A binder to this DUF3221 domain-containing protein from the Bacillus cereus group faces a surface of strands and loops where nonpolar side chains lie among polar and charged ones. The chemical problem is to bury the former without depriving the latter of hydrogen-bond partners. All structures and outcomes here are computed, and none has been tested by experiment.

Target sequence: AFANSNKISANNIPVHTIQNQEQEPFTGYVISVENNYLVVAATSTKDEALAYQHDWWDLVSQNKILRVPISDGENYTLGEKLNVFAAAWTKSLPPIAVMPTIEKVFQ

Starting nanobody (VHH) sequence: QVQLQESGGGLVQAGGSLRLSCAASGTVSGITMTGWYRQAPGKERELVAGIMSGGGTIYADSVKSRFTISRDNAKNTVYLQMNSLKPEDTAVYYCAAALGSGTGSLYWGQGTQVTVSS

Predicted starting complex, target first:
């Protein structure tokens, strides 16, 4: 029952803390824009990412999906390429970026 | 640009409490998450707690149940309530903000010292 709540607070989600390393960004394409979150797919091409748009759970098992918190009013477009930097990510599946910063990659 | 100012640090006996504040100014509407980090002498800076713009909170295991992060949106201020303090909580505490767009870097405050004596 609790796994079905879209409003489950991050209060209880443990994190993997990353210390003392320059982080390689999580690089991928926006395949979903949800309330307060993006879903980013780390595929080789935009077309590959968008092909998973409606069934991306196979990519989760490959560690190719990241949910990224965003603030209200931010605008992202399906298929946009992003570099996502984070201090940590949650242990959930898919993981959620903690303290994320986003760099748009223009093609 | 975002500017962050911490306050509320000090000296406290073990078992005591402190409340840290982080006041944000500038382009605060772009903040996706505000977090508290700490750095003890000789150790790496570590994330302690974070609060998302949507209200979700995240805690390091070492402080879970003892520390509470909260936000007052009217004041653009994030608080860290620290209860049951231990000597190992002694550190400089830093506030940090993540913005949705930017250079891939966090905005940092200057830090406030917390010292817990036994």
């Amino acid at each position: 029952a609790f796994a079905n709540s879209n409003k489950i607070s991050a209060n209880n989600i443990p994190v993997h803390t990353i210390q003392n390393q320059e982080q390689e960004p999580f690089t991928g394409y926006v395949i979903s824009v949800e309330n307060n979150y993006l879903v980013v797919a780390a595929t080789s091409t935009k077309d590959e990412a968008l092909a998973y748009q409606h069934d991306w759970w196979d990519l989760v098992s490959q560690n190719k999906i990241l949910r990224v918190p965003i603030s209200d009013g931010e605008n992202y477009t399906l298929g946009e390429k992003l570099n996502v930097f984070a201090a940590a990510w949650t242990k959930s599946l898919p993981p959620i970026a903690v303290m994320p910063t986003i760099e748009k990659v223009f093609q | 640009q975002v500017q962050l100012q911490e306050s509320g640090g000090g000296l406290v006996q073990a078992g005591g409490s402190l409340r840290l504040s982080c006041a944000a100014s500038g382009t605060v509407s772009g903040i996706t998450m505000t977090g508290w980090y700490r750095q003890a002498p000789g150790k790496e800076r570590e994330l302690v707690a974070g609060i998302m713009s949507g209200g979700g909170t995240i805690y390091a295991d070492s402080v879970k149940s003892r520390f509470t992060i909260s936000r007052d949106n009217a004041k653009n201020t994030v608080y860290l309530q620290m209860n049951s303090l231990k000597p190992e909580d002694t550190a400089v505490y830093y506030c940090a903000a993540a913005l949705g767009s930017g250079t891939g870097s966090l905005y940092w405050g200057q830090g406030t010292q917390v010292t817990v004596s036994s």

Numbering runs sequentially along each chain and follows no antibody scheme. Each round edits the reference, the best design so far. The first reference is the starting nanobody, which cannot be placed reliably on the target.

## Round 1

Following T57D/G100E/G102S, the complex shows impaired predicted binding. The edits add acidic side chains to the binder's CDR2 and CDR3 and replace flexible glycines. Neither design docks reliably, so no contact accounts for the decline.

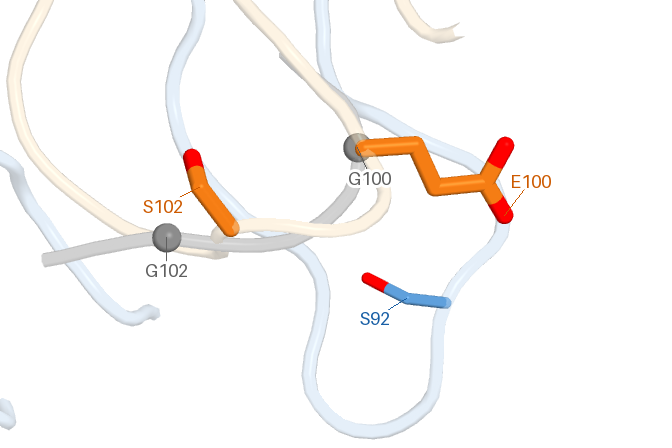
G100E and G102S near target S92, with the old binder laid onto the new pose; in close-ups, old side chains are gray, new ones orange and target residues blue. The close-ups each come from a single predicted structure, whose polar contacts are dashed; the discussion ignores those that don't recur across predictions.

## Round 2

L106Y registers as a predicted regression from the reference. An aromatic ring replaces leucine in CDR3, but the binder's placement stays uncertain and the cause is unknown.

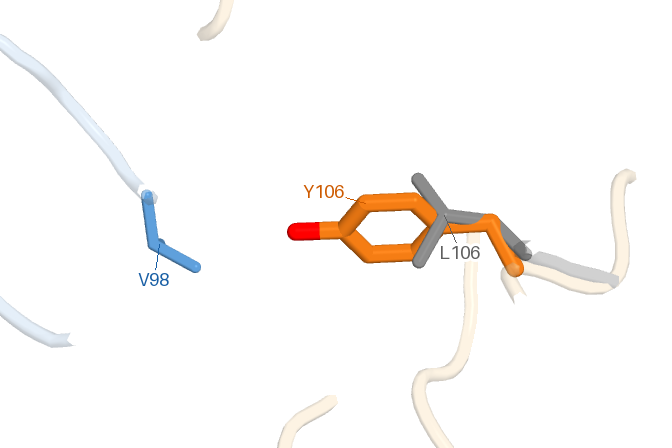
L106Y near target V98, with the old binder laid onto the new pose.

## Round 3

For the A96L variant, the computed strength of binding shrinks. This larger side chain at the base of CDR3 has no dependable contacts to interpret.

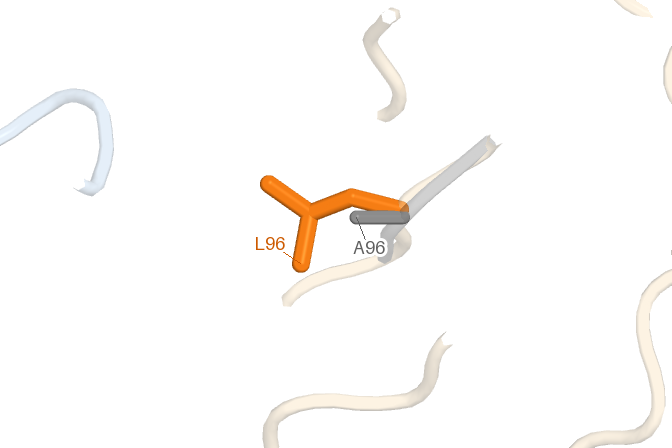
A96L, with the old binder laid onto the new pose and no target residue close enough to draw.

## Round 4

T57V/L106V is expected to bind worse. CDR2 loses a hydroxyl and CDR3 a little bulk, and the binding mode remains unresolved.

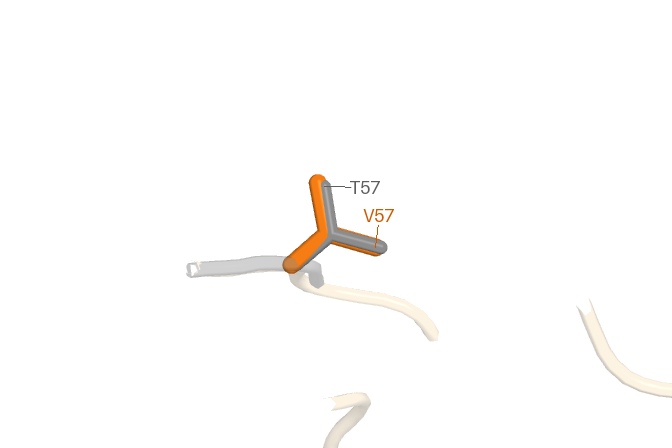
T57V, with the old binder laid onto the new pose and no target residue within drawing range.

## Round 5

G104F is predicted to be looser than the reference. Putting a ring in place of this CDR3 glycine yields no well-defined interface.

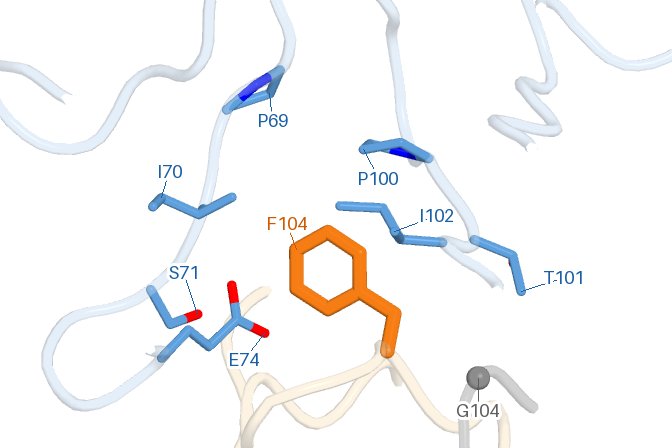
G104F near target P69, I70, S71, E74 and P100 to I102, with the old binder laid onto the new pose.

## Round 6

The calculations indicate that Y59L/G100K/G104V disfavors complex formation. CDR2 loses a ring while CDR3 gains a charge and a branched side chain, but without a trustworthy pose their effects are unexplained.

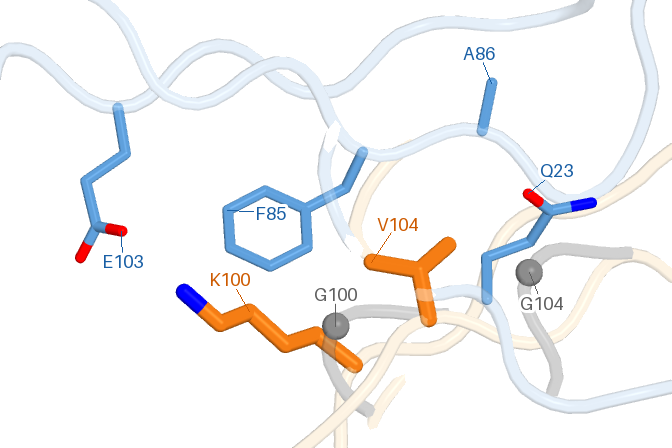
G104V and G100K near target Q23, F85, A86 and E103, with the old binder laid onto the new pose.

## Round 7

Following S101G/G104F/L106P, modelled binding is impaired. These edits redistribute flexibility and bulk along CDR3, again without settling the binder on a site.

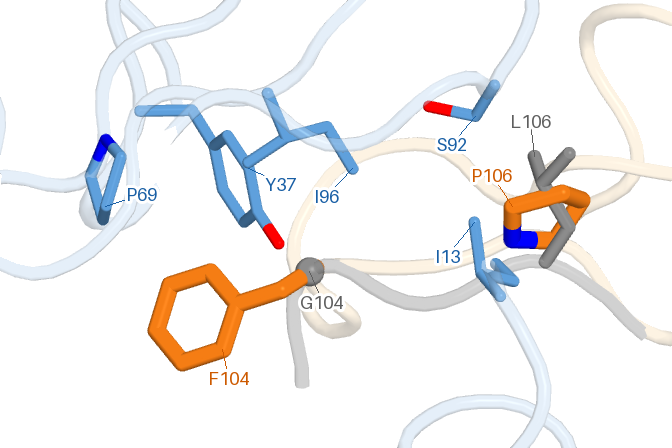
G104F and L106P near target I13, Y37, P69, S92 and I96, with the old binder laid onto the new pose.

## Round 8

G30M/A98K/L106K marks a computed step back. Methionine in CDR1 and lysines in CDR3 leave the docking uncertain, so contacts offer no explanation. The starting design remains the reference.

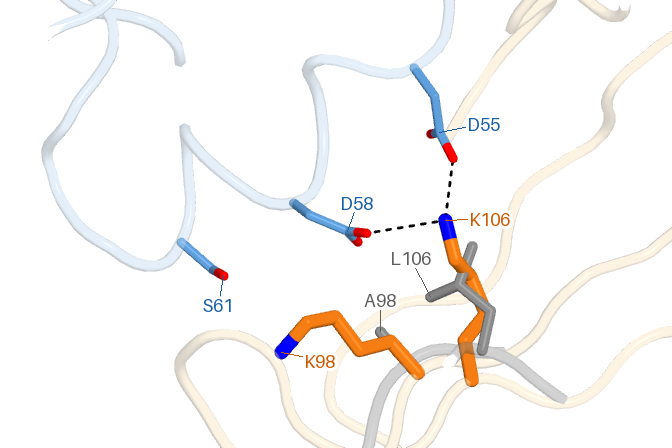
A98K and L106K near target D55, D58 and S61, with the old binder laid onto the new pose.

## Round 9

For the I58F variant, the predicted strength of binding grows greatly. The binder now adopts a defined pose, with F58 of CDR2 resting against target I13, V15, T90 and V98. This patch is mostly aliphatic, and a broad, flat ring plausibly covers it better than isoleucine can. The edit is made alone, so the gain belongs to it, and the variant becomes the reference.

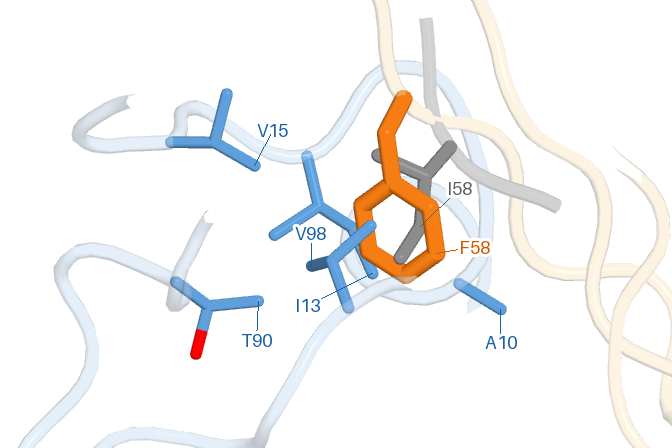
I58F with target A10, I13, V15, T90 and V98.

## Round 10

G56L/A96W/G100N is expected to bind far worse, and the defined pose is lost. In the reference, binder G56 grazes target N11, A96 grazes M99, and G100 lies lightly along P69 to S71, E74 and Y76. Larger side chains may not fit these close approaches, though no single edit can be blamed.

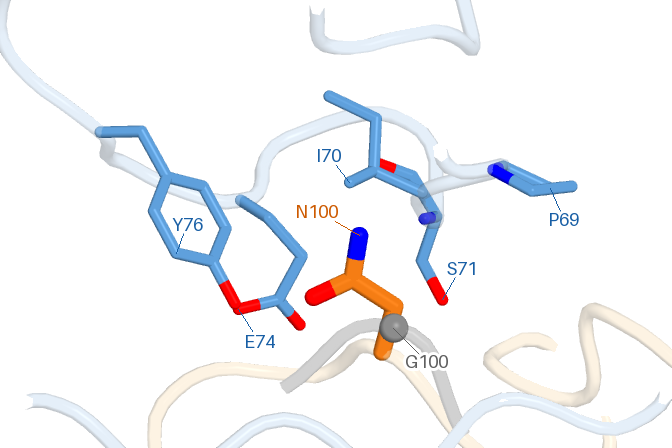
G100N with target P69, I70, S71, E74 and Y76, the variant laid onto the earlier design's pose.

## Round 11

G30R/M33Q is modelled as tighter than the reference and replaces it. In CDR1, the backbone hydrogen bond from G30 to target S71 gives way to a salt bridge between R30 and target E74. Q33 keeps methionine's packing against target V98 and M99, while its amide adds hydrogen bonds to the backbone of A97 and M99.

Either polar gain could explain the result. Elsewhere, binder M52 moves from target Y37 to I13, F58 lets go of I13, and the binder's framework Y37 leaves target A87.

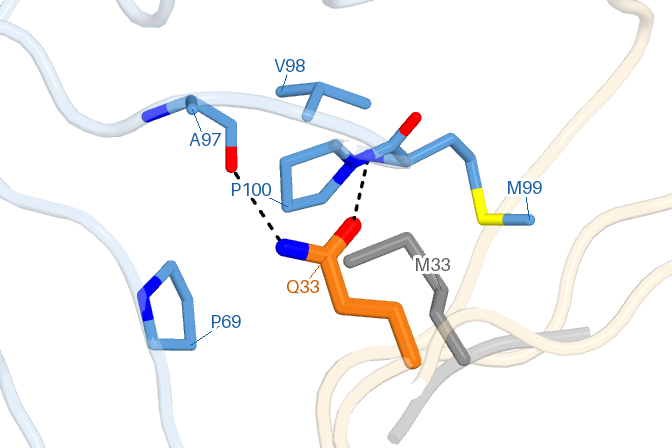
M33Q with target P69, A97, V98, M99 and P100.

## Round 12

The calculations indicate that M52F/A98S favors complex formation, and both edits are retained. Binder M52 met only target I13, whereas F52 also reaches I8, P69 and I96, a nonpolar group suited to a ring. In CDR3, S98 keeps alanine's contact with target M99 and hydrogen-bonds to the backbone of P100.

Binder G56 and T57 also gain backbone hydrogen bonds with target I8 and A10, respectively, and framework Y37 returns to A87. The shares of the two edits cannot be separated.

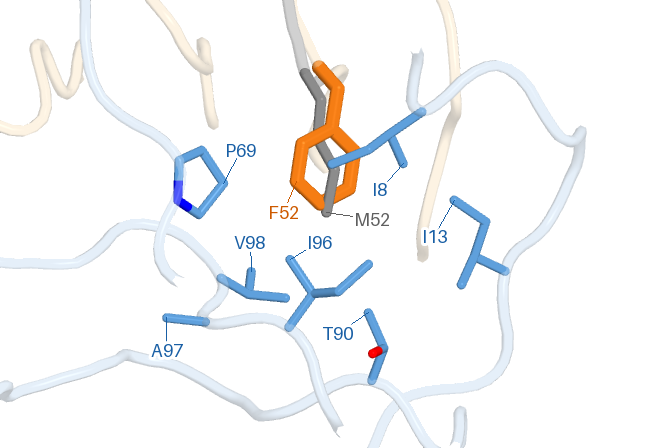
M52F with target I8, I13, P69, T90, I96, A97 and V98.

## Round 13

Following Q33N/Y59E, the complex shows weaker predicted binding. Binder N33 holds target M99 but loses the hydrogen bond to A97 and the packing against V98, presumably because it is shorter than glutamine.

E59 keeps tyrosine's contact with target N12, adds a hydrogen bond to it, and pairs its backbone with I13 and V15. However, binder F52 shifts from I8 and I13 to T90 and V98, and framework L47 leaves A87. The added hydrogen bonds apparently do not offset the losses.

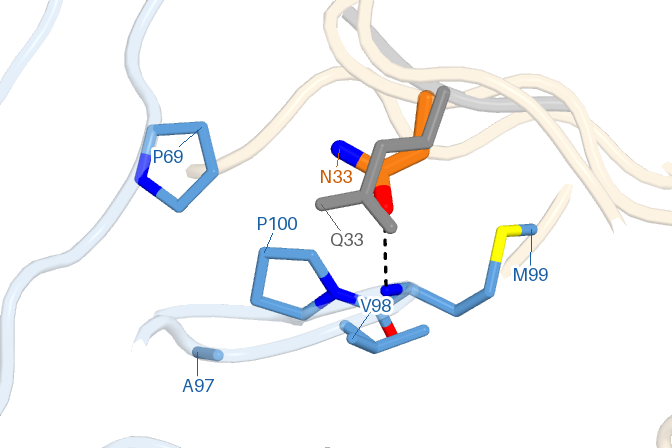
Q33N with target P69, A97, V98, M99 and P100.

## Round 14

R30K/S101Y/S105Y is a computed improvement and becomes the reference. Binder S101 only skimmed target E74, Y76 and I102. Y101 nestles among L38, I70, E74, Y76, E80, L82, I102 and K104, hydrogen-bonds to E80 and K104, and pairs its backbone with P69. Tyrosine suits such a pocket, offering a ring to the nonpolar lining and a hydroxyl to the charged groups.

K30 restores the salt bridge to target E74, which had faded for R30 by this stage, while Y105, like serine, merely brushes T101. Binder T103 gains backbone pairing with I102, though T32 loses I70 and L99 loses its bonds to S71. Y101 is the likeliest contributor, but it is not tested alone.

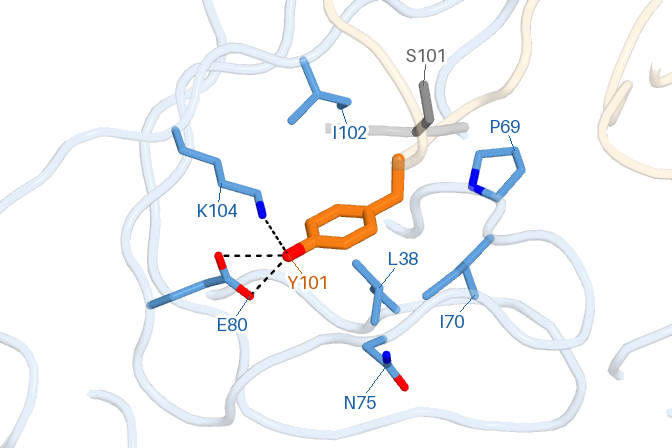
S101Y with target L38, P69, I70, N75, E80, I102 and K104.

## Round 15

For the G54N/G56K variant, the predicted strength of binding falls sharply. Binder position 54 trades slight contact with target I8 and S9 for slight contact with Y37. K56 lies against N11 and I13 and hydrogen-bonds to the A10 backbone, but glycine's backbone pairing with I8 is gone.

Binder T57 also loses its bonds to A10 and N12 and pairs with N11 instead. The glycines may allow CDR2 to align with this target loop, which would also fit the decline with G56L in round 10.

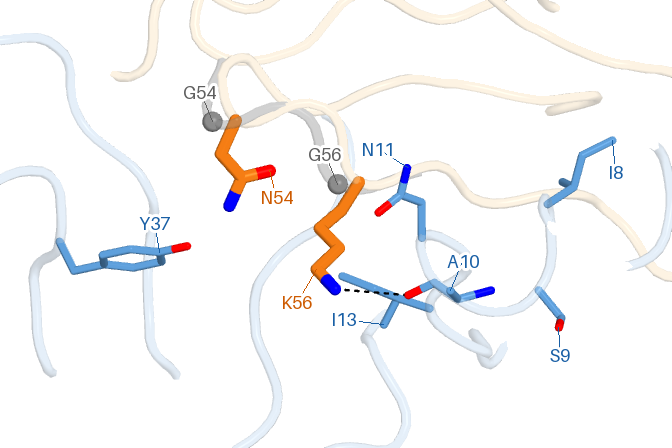
G56K and G54N with target I8, S9, A10, N11, I13 and Y37.

## Round 16

G35V/Y105M is expected to bind much worse, and the variant no longer docks reliably. In the reference, binder G35 and Y105 make only marginal contact with target M99 and T101, respectively. Valine might crowd M99 or disturb the nanobody's own packing, but the contacts do not establish a cause.

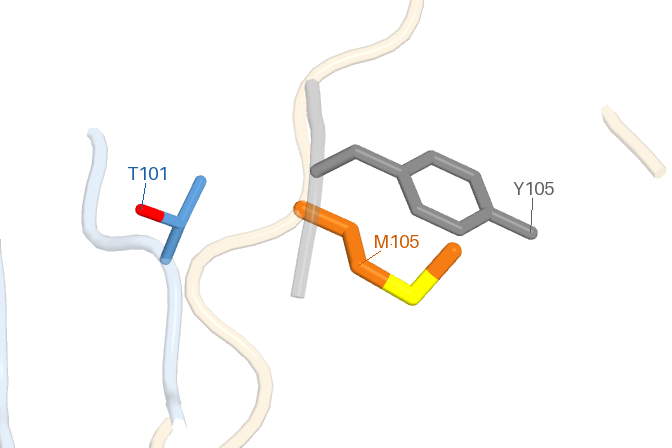
Y105M with target T101, the variant laid onto the earlier design's pose.

## Round 17

F58V/G102T is predicted to be far looser than the reference. Binder F58 lay firmly against target V15 and V98, while V58 scarcely reaches T90 and V98. T102 touches E74 more fully than glycine did, but F52 loses I13 and T57 loses backbone bonds to A10 and N12. Together with round 9, this suggests that the ring at 58 anchors CDR2, although G102T may share the blame.

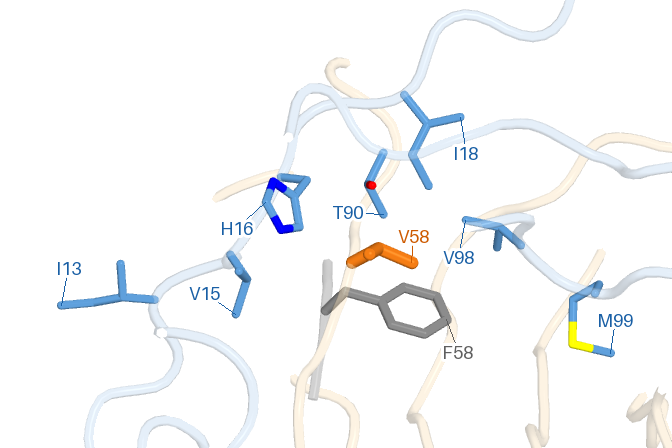
F58V with target I13, V15, H16, I18, T90, V98 and M99.

## Round 18

The calculations indicate that Y59L is roughly neutral toward complex formation, so the reference stands. Tyrosine's packing against target N12 dwindles to a light touch with leucine. Binder V28 and S29 pick up contacts with the target's N-terminal residues, and framework Y37 loses A87. The ring at 59 therefore seems dispensable.

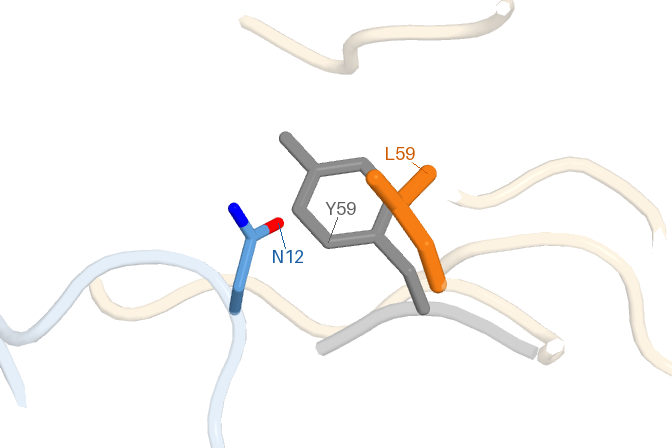
Y59L with target N12.

## What the predictions favor

The best design comes from round 14 and carries G30K/M33Q/M52F/I58F/A98S/S101Y/S105Y. It has a confidently modelled interface and is predicted to bind far better than the start.

Final sequence: QVQLQESGGGLVQAGGSLRLSCAASGTVSKITQTGWYRQAPGKERELVAGIFSGGGTFYADSVKSRFTISRDNAKNTVYLQMNSLKPEDTAVYYCAASLGYGTGYLYWGQGTQVTVSS

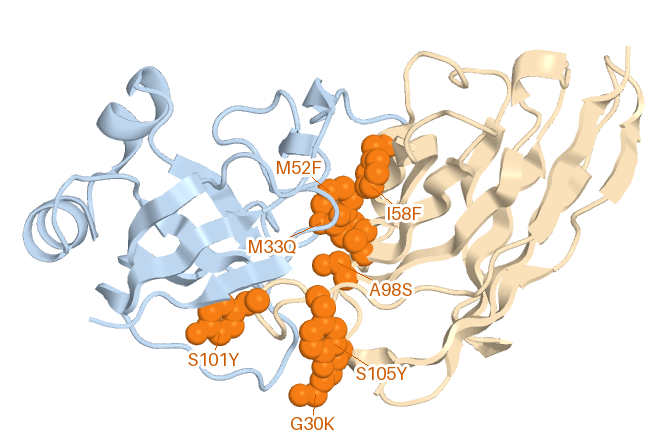
The whole final complex, with the target pale blue, the binder pale orange and side chains that differ from the start as orange spheres.

The predictions favor aromatic side chains at three binder positions: F58 over target V15 and V98, F52 against I8, I13 and I96, and Y101 in the pocket where it hydrogen-bonds to E80 and K104. Only F58 is supported by an edit made alone.

Around these, the favored design has a positive charge at 30 facing target E74, a glutamine at 33 long enough to reach the backbone of both A97 and M99, and a small hydroxyl side chain at 98 for the P100 backbone. Binder G56 and T57 pair with the target loop from I8 to I13, while position 59 tolerates leucine.

The changes to avoid are a smaller aliphatic residue at 58, a shorter amide at 33, and added bulk at binder G35, G54, G56, A96 or G100. Most of these cautions come from combined edits and are correspondingly tentative.